# Varying a minibinder against the putative ribosomal N-acetyltransferase YdaF

The target is the bacterial putative ribosomal N-acetyltransferase YdaF.

Target sequence: MTSPAFDRIALPLRTERLIVRASTSADSDAVWRYRRLDEVHQWLTTAPADAEGFRAHFADPERLALTLLVELPGVGVIGDIMLRVEDAWSQAEVRPQAEGVQAELGWAMDPAQQGRGYATEAVRAVMAACFTELGLRRVSAGCFAANEPSWRMMERLGMRREEHSRRTALHRSGEWMDGMNYGLLAEEWRSLTD

Starting binder sequence: PWKVWDLLVKAYTAIAEEDGTDDDKETHELLFEKFGLDYEEFLKWRKENNLDDDMMDLVLDYLMENPDKMEKFMKGAKKYLEER

Folding the sequences together gives this model.
Amino acid sequence: MTSPAFDRIALPLRTERLIVRASTSADSDAVWRYRRLDEVHQWLTTAPADAEGFRAHFADPERLALTLLVELPGVGVIGDIMLRVEDAWSQAEVRPQAEGVQAELGWAMDPAQQGRGYATEAVRAVMAACFTELGLRRVSAGCFAANEPSWRMMERLGMRREEHSRRTALHRSGEWMDGMNYGLLAEEWRSLTD
Amino acid sequence: PWKVWDLLVKAYTAIAEEDGTDDDKETHELLFEKFGLDYEEFLKWRKENNLDDDMMDLVLDYLMENPDKMEKFMKGAKKYLEER
């Protein structure tokens, strides 16, 4: 089942080099190929122990509804992007006006395809769709503060650091780590693309 | 930065097509050479700052930190792509 948000985007998105499309349960093995790697899942929410557990997790309809895949023609799937449309916080009396007006983005890429700027290219395309096709007012992204490549990429995308939180996140190592959160408003995005 | 990134991707892609190589290192070197930029200086900068990140993204960072190099790149890349 496709997310209502994905129905409002003209998928697939096409960039200079990439295709970004909705996921299907059949994509699980292609995504597992890189998500099974320690360097990929060390900063990600889940680290499934094997391909079977991952396949079940990946095929969950709620997860599929939020998951876009990044394809490199001639190679195949090289990454995935989470796009979660969400409500903004609001006072109770105006909650309907705050429903579905922003999105959180997350991403993971095959390290075999690093060095060519594919992650930045793909996420920029998804951000553009968020602002132009979904009409969102804001996008956000977060990561462990120790995941420097991730928040550096957020800065390259033109996002502003909004929060550096102290020891709010428990890492699988048992360590309480800092978090980083970034945001970008539609009007800021328009300035970046002029 | 989005305009610079767009130009960088187009220049990188065009150079890769002309060279016919899949080797990222050769393409990055050729990009620097084509636009009169010092690739070894870039690698030294990367090492001195302990940057372990996507090389193309690091090229953007490098240009953003060095306005003279950015100007040289932008001017050369626009001309190169217009003449193709």
């Amino acid at each position: 089942m496709t997310s209502p948000a994905f129905d409002r985007i003209a998928l697939p998105l096409r960039t200079e080099r990439l295709i970004v499309r909705a996921s299907t349960s059949a994509d699980s093995d292609a995504v597992w190929r890189y998500r099974r790697l320690d360097e990929v899942h060390q900063w990600l929410t889940t680290a499934p122990a094997d391909a079977e557990g991952f396949r079940a997790h990946f095929a969950d309809p709620e997860r599929l509804a939020l998951t876009l895949l990044v394809e490199l023609p001639g190679v195949g799937v090289i990454g995935d992007i989470m796009l979660r449309v969400e409500d903004a916080w609001s006072q109770a009396e105006v909650r309907p006006q705050a429903e579905g007006v922003q999105a959180e983005l997350g991403w993971a890429m095959d390290p075999a395809q690093q060095g060519r700027g594919y992650a930045t290219e793909a996420v920029r395309a998804v951000m553009a769709a968020c602002f132009t096709e979904l009409g969102l007012r804001r996008v956000s992204a977060g990561c462990f503060a120790a995941n420097e490549p991730s928040w550096r990429m957020m800065e390259r995308l033109g996002m502003r650091r909004e929060e550096h939180s102290r020891r709010t996140a428990l890492h699988r190592s048992g360590e309480w780590m800092d978090g980083m959160n970034y945001g970008l408003l539609a009007e800021e995005w328009r300035s970046l693309t002029d | 930065p989005w305009k610079v990134w767009d130009l960088l991707v187009k220049a990188y892609t065009a150079i890769a097509e002309e060279d016919g190589t899949d080797d990222d290192k050769e393409t990055h070197e050729l990009l620097f050479e084509k636009f009169g930029l010092d690739y070894e200086e870039f690698l030294k900068w990367r090492k001195e700052n302990n940057l372990d990140d996507d090389m193309m993204d690091l090229v953007l960072d490098y240009l953003m930190e060095n306005p003279d190099k950015m100007e040289k790149f932008m001017k050369g890349a626009k001309k190169y792509l217009e003449e193709r």

Every structure and every effect on binding described here is predicted by computation rather than measured.

## W5F and Y12F

With W5F and Y12F, both in the binder's first helix, the variant ranks level with the starting design, which remains the running best. W5 lies against the target's G117, T120 and R124. The smaller phenyl ring keeps G117 and T120 but trades R124 for E121, so the indole seems dispensable. Y12 only grazes target R17 and R116, and F12 has no lasting contact.

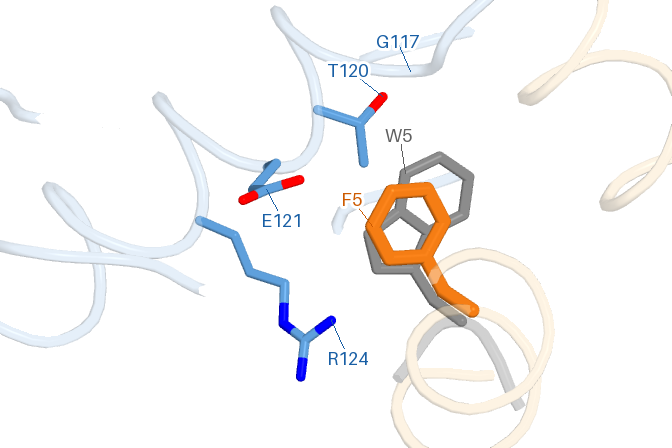
W5F beside target G117, T120, E121 and R124, with the old side chain gray, the new one orange and target residues blue. These views use one predicted model apiece and draw its polar contacts as dashes; only those that persist from model to model count as bonds in the text.

## D24Q and D54S

D24Q and D54S together rank far worse, and the binder can no longer be placed reliably. D24, in helix 2, had formed a salt bridge with target R116. D54, in a loop, had hydrogen-bonded to the target backbone at G115, R116 and G117. A carboxylate suits such a run of backbone amides, and serine is probably too short to stand in, although neither change is tested alone.

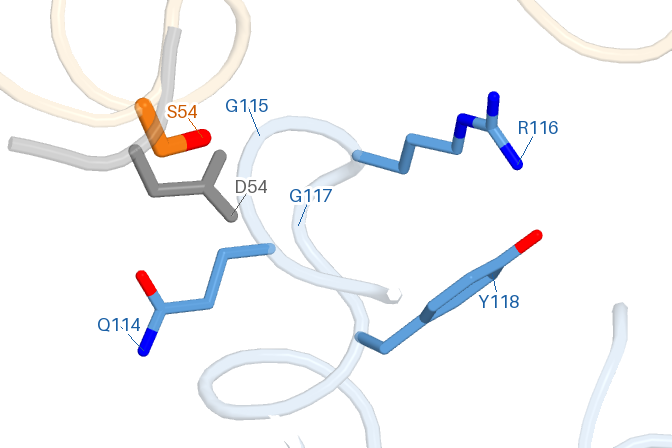
D54S with the target stretch from Q114 to Y118.

## V9L and Y12N

Combining V9L with Y12N leaves the ranking essentially unmoved, and neither is kept. Like valine, L9 rests on target E16 and R17, and its extra length reaches E121. N12 only brushes R17, while binder H28 loses its hydrogen bond to target G115. Position 9 apparently has room for a somewhat longer aliphatic group.

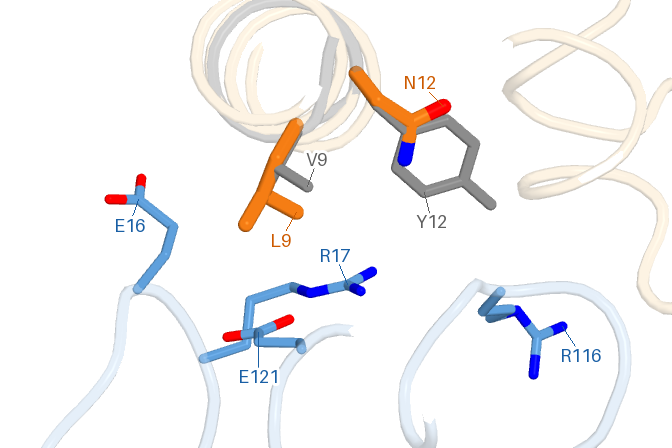
V9L and Y12N near target E16, R17, R116 and E121.

## L51F and D54I

The loop changes L51F and D54I bring a large predicted loss, with no dependable model of the complex. L51 had only skimmed target R152, whereas D54 had engaged the G115–G117 backbone. Isoleucine has no side-chain acceptor to offer those amides. Both replacements of D54 accompany a lost pose, which implicates the aspartate without clearing F51.

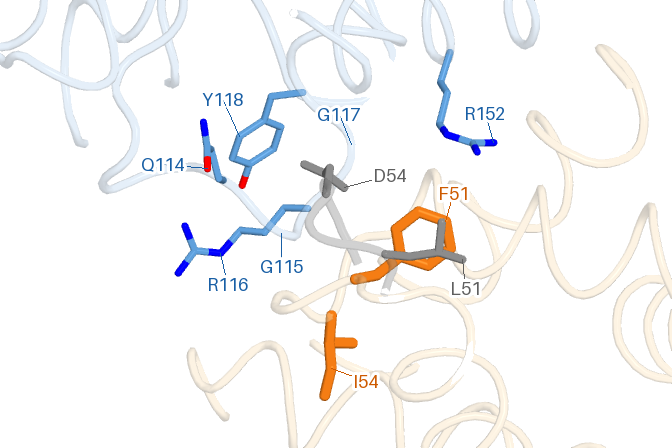
D54I and L51F laid onto the earlier design's pose, with target Q114 to Y118 and R152.

## V9F and L58G

A variant carrying V9F and L58G scores far below the running best and finds no convincing position on the target. V9 had sat against target E16 and R17, where leucine fits but a rigid ring may not. L58 hardly meets target R156, but it lies in helix 4, and glycine could loosen that helix. Either could be responsible.

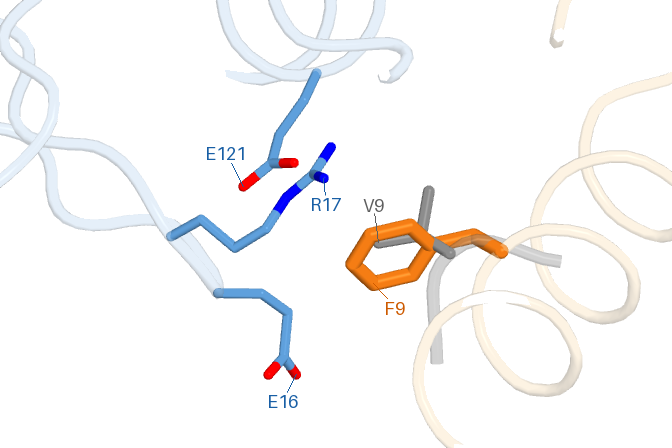
V9F next to target E16, R17 and E121.

## W5F and T13N

Pairing W5F with T13N gives no appreciable predicted gain or loss, so the starting design stays. F5 again exchanges target R124 for E121. T13 was at the fringe of target E16 and R17, and N13 settles against R17. Binder Y12 gains a hydrogen bond to target R116, while binder D24 loses its salt bridge to that arginine. These shifts may roughly cancel.

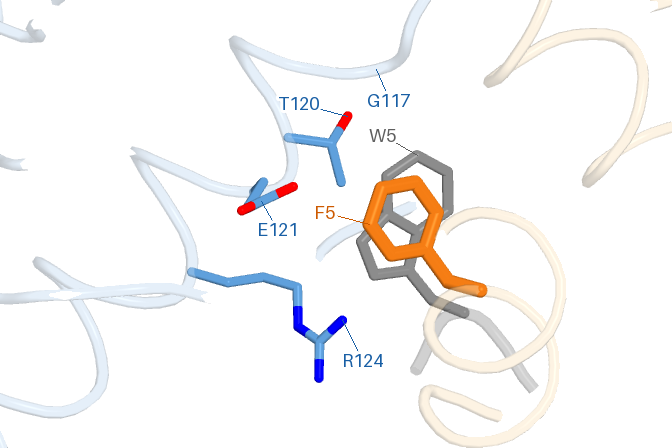
W5F among target G117, T120, E121 and R124.

## K3Y and M56I

With K3Y and M56I, the modelled interface deteriorates. K3 had hydrogen-bonded to the backbone of target D194, and Y3 finds no stable partner. M56, in helix 4, had lain across target R116 and G117 and made a main-chain hydrogen bond with G115; I56 scarcely reaches any of them. Binder D54 also loses its bond to the R116 backbone. A β-branched side chain probably follows this loop less well than flexible methionine, though Y3 may contribute.

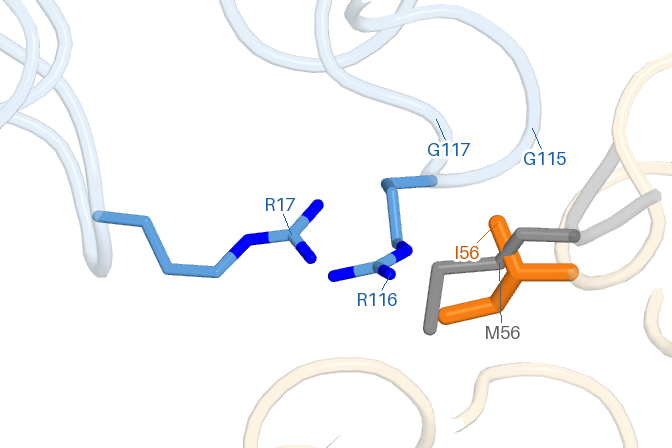
M56I facing target R17, G115, R116 and G117.

## D6K and D53N

D6K plus D53N is predicted to destabilize the complex severely, leaving no trustworthy pose. D6, in helix 1, had paired with target R124. D53, in the loop before helix 4, had leaned on target P149 and paired with R156. One change sets a positive charge opposite an arginine and the other removes a negative one, so electrostatics is the likely cause.

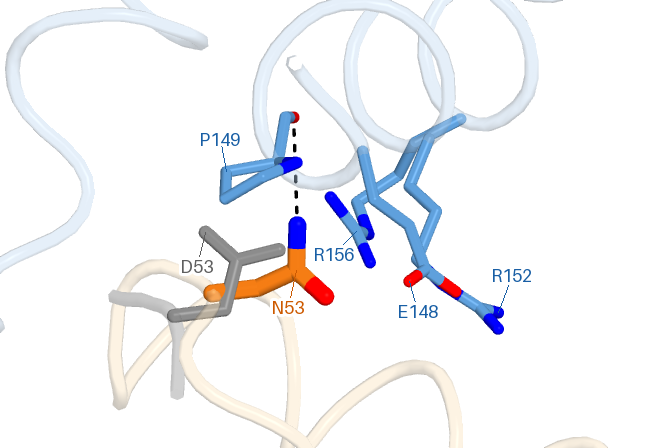
D53N near target E148, P149, R152 and R156.

## K3D and T13I

The variant with K3D and T13I ranks far worse, and its placement is uncertain. K3 had bonded to the backbone of target D194, and an aspartate there might be repelled by that acidic residue. T13 had made only glancing contact with target E16 and R17. These peripheral contacts do not readily explain so large an effect.

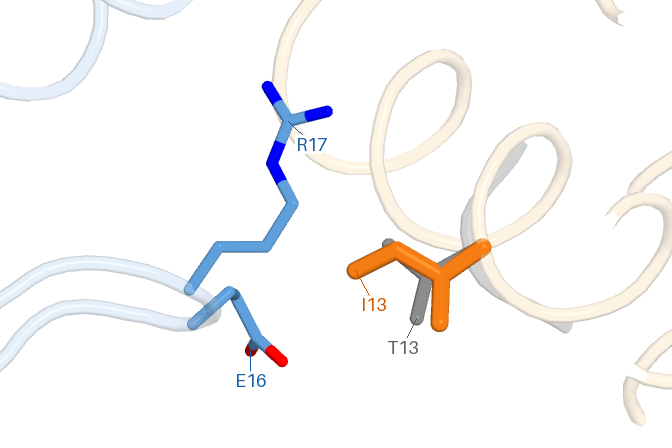
T13I beside target E16 and R17.

## W5Y and V9L

When W5Y is combined with V9L, the predicted loss is large and no clear binding mode emerges. W5 had covered target G117, T120 and R124, with V9 a helical turn away on E16 and R17. Both L9 and F5 have been tolerated, so suspicion falls on the tyrosine hydroxyl, which may be buried without a partner. The two new side chains could also be incompatible.

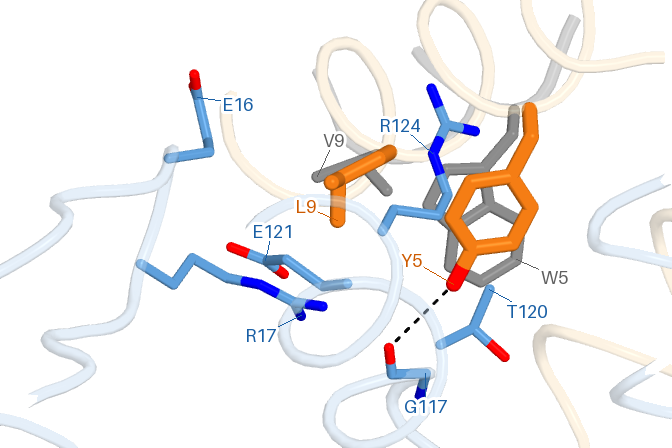
W5Y and V9L with target E16, R17, G117, T120, E121 and R124.

## L7K and M55L

L7K with M55L scores far above the starting design and becomes the running best. Position 7 has no persistent target contact as either leucine or lysine. In helix 4, M55 had just grazed target G115, and L55 now sits against it; a glycine leaves backbone exposed for a compact hydrophobic group to cover.

Salt bridges also appear from binder K10 to target E16 and from binder D52 to target R152, although the one from D24 to target R116 goes. The binder seems to seat better overall, but the credit cannot be divided between the changes.

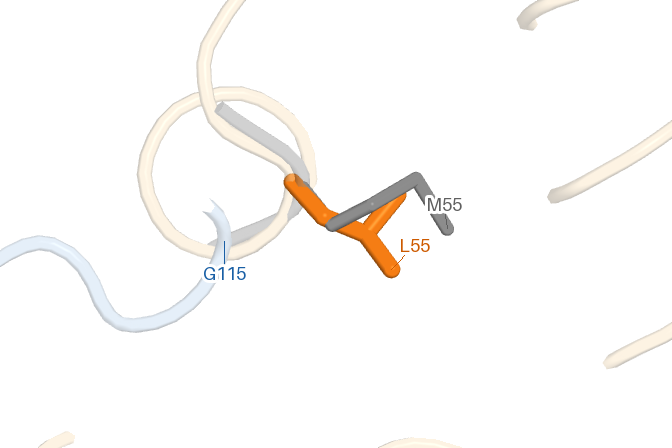
M55L alongside target G115.

## W5F and Y12F with K7 and L55

On this background, W5F and Y12F improve the modelled interface, and both are carried forward. F5 makes its familiar swap of target R124 for E121, and F12 rests on target R116 as Y12 did in the running best. Binder D24 gains contact with target G115, while M56 loses its main-chain bond there.

The same pair was neutral on the starting design. Position 12 now lies against R116, where a plain ring may suit the arginine's aliphatic stem, but the contacts give no definite explanation.

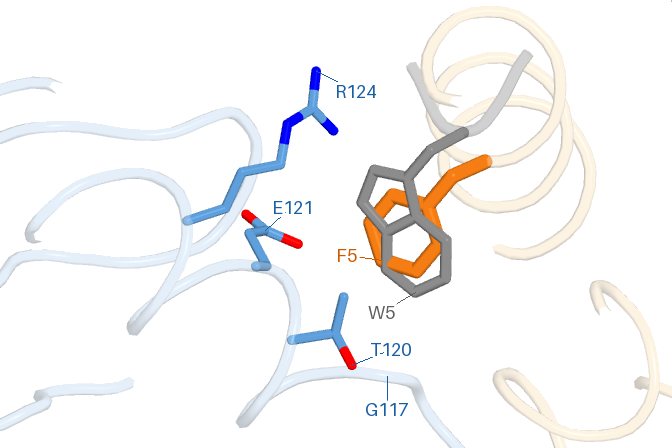
W5F set against target G117, T120, E121 and R124.

## P1M and K25E

The P1M and K25E variant ranks worse than the running best. The terminal proline had no regular partner, and M1 reaches target R156. Position 25, in helix 2, stays off the target as either residue. However, binder H28 loses its bond to target G115 and binder D52 its salt bridge to R152, even as M56 regains its main-chain bond. The charge reversal may act indirectly, by adding another acid just after the binder's D22–D24 run.

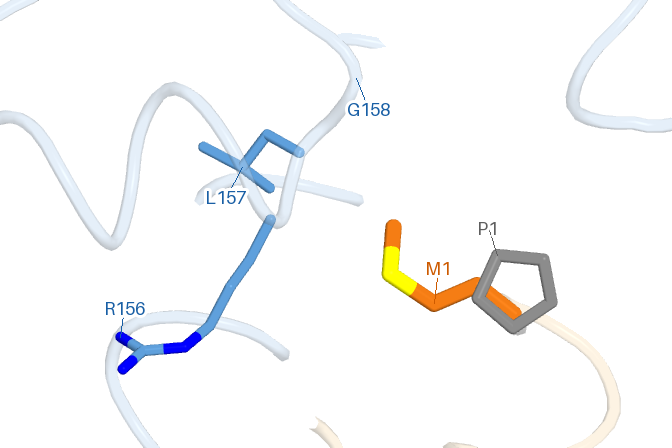
P1M near target R156, L157 and G158.

## W2D and K10D

Introducing W2D and K10D into helix 1 produces a large predicted loss. D2 keeps the tryptophan's contact with target R124 and adds a salt bridge, but gives up a broad hydrophobic surface. K10 had paired with target E16, and D10 puts like charges side by side. The bridge from binder D52 to target R152 also disappears. New ion pairs, including D24's restored one with target R116, evidently do not compensate.

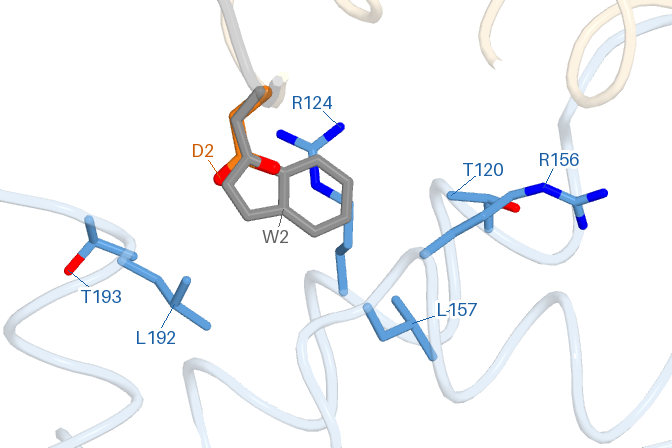
W2D with target T120, R124, R156, L157, L192 and T193.

## W2Y and M56E

W2Y and M56E leave the variant far below the running best, without a credible docked arrangement. W2 had lain against target R124, and tyrosine offers a smaller, more polar face. M56 had covered target R116 and G117, where glutamate might bury a charge against backbone, despite the nearby arginine. Both positions have now fared poorly on each replacement, though always alongside another change.

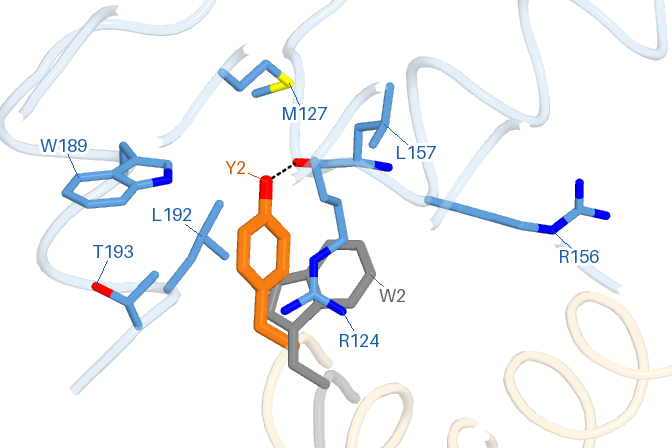
W2Y amid target R124, M127, R156, L157, W189, L192 and T193.

## D6Y and D53E

Together, D6Y and D53E are predicted to destabilize the complex greatly, and the pose becomes unreliable. Tyrosine cannot make D6's salt bridge with target R124. In the running best, D53 fits against target P149 and pairs with both R152 and R156. Glutamate keeps the charge but may overshoot. Since positions 6 and 53 have only been changed together, either could be the sensitive one.

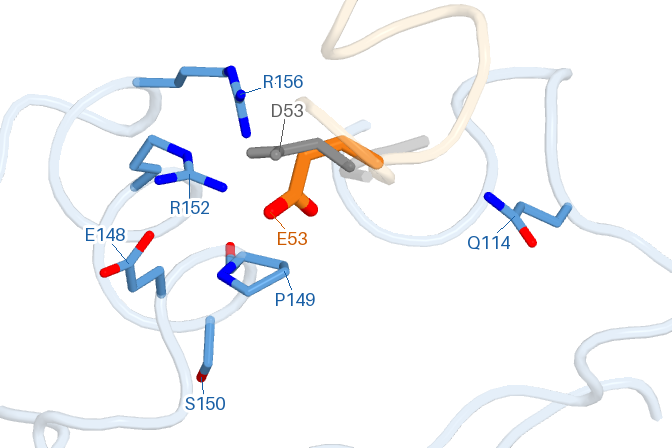
D53E laid onto the earlier design's pose, with target Q114, E148, P149, S150, R152 and R156.

## P1M and D24P

P1M with D24P yields a predicted gain, and both changes are kept. M1 again reaches target R156, which P1 did not. P24 lies against target G115 and R116 just as the aspartate did, and that aspartate had no salt bridge left to lose. Binder F5 slips off target G117. Proline may stiffen the early part of helix 2, though its share is not isolated. In hindsight, K25E and D54S look the likelier causes of the earlier losses with P1M and D24Q.

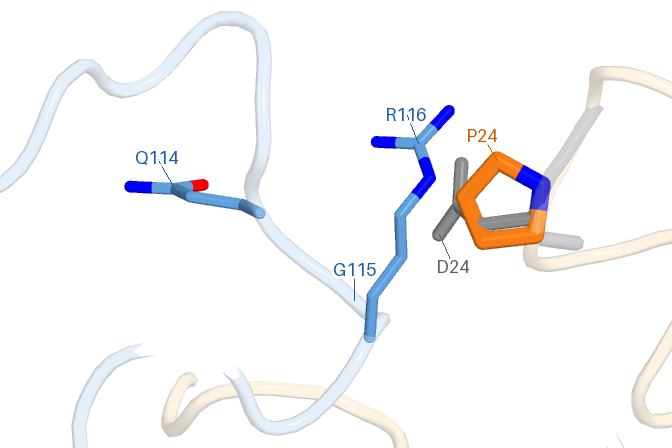
D24P beside target Q114, G115 and R116.

## The resulting design

The best design overall carries P1M, W5F, L7K, Y12F, D24P and M55L. It ranks far better than the start, and its interface is predicted with confidence.

Final binder sequence: MWKVFDKLVKAFTAIAEEDGTDDPKETHELLFEKFGLDYEEFLKWRKENNLDDDLMDLVLDYLMENPDKMEKFMKGAKKYLEER

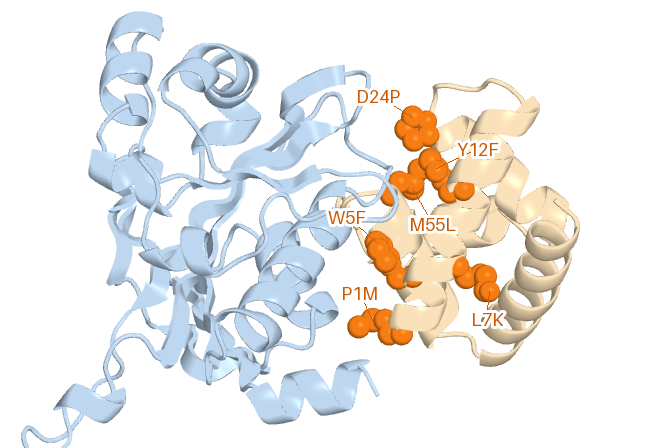
The whole final complex, with the target pale blue, the binder pale orange and side chains that differ from the start as orange spheres.

## What this target wants from a binder

The predictions favor acids facing the target's helical arginines: binder D6 at R124, D52 and D53 at R152, and D53, D57 and D61 at R156. D57 also hydrogen-bonds to target T120, though it and D61 were never varied. Opposite target E16, the preference is for a positive charge, supplied by K10.

At the target's G115–G117 loop, the models favor an aspartate at binder position 54 to bond with the backbone, with L55, M56, P24 and F12 packed around the loop. Along helix 1, they favor tryptophan at 2 against target T120, R124, R156 and L157, phenylalanine at 5 over T120 and E121, and a modest aliphatic residue at 9.

Because all changes came in pairs, the cautions are inferences. The predictions argue against replacing D6, D53 or D54, putting an acid at 3, 10 or 25, or giving up W2 or M56. They also disfavor tyrosine at 5, a ring at 9 and glycine within helix 4.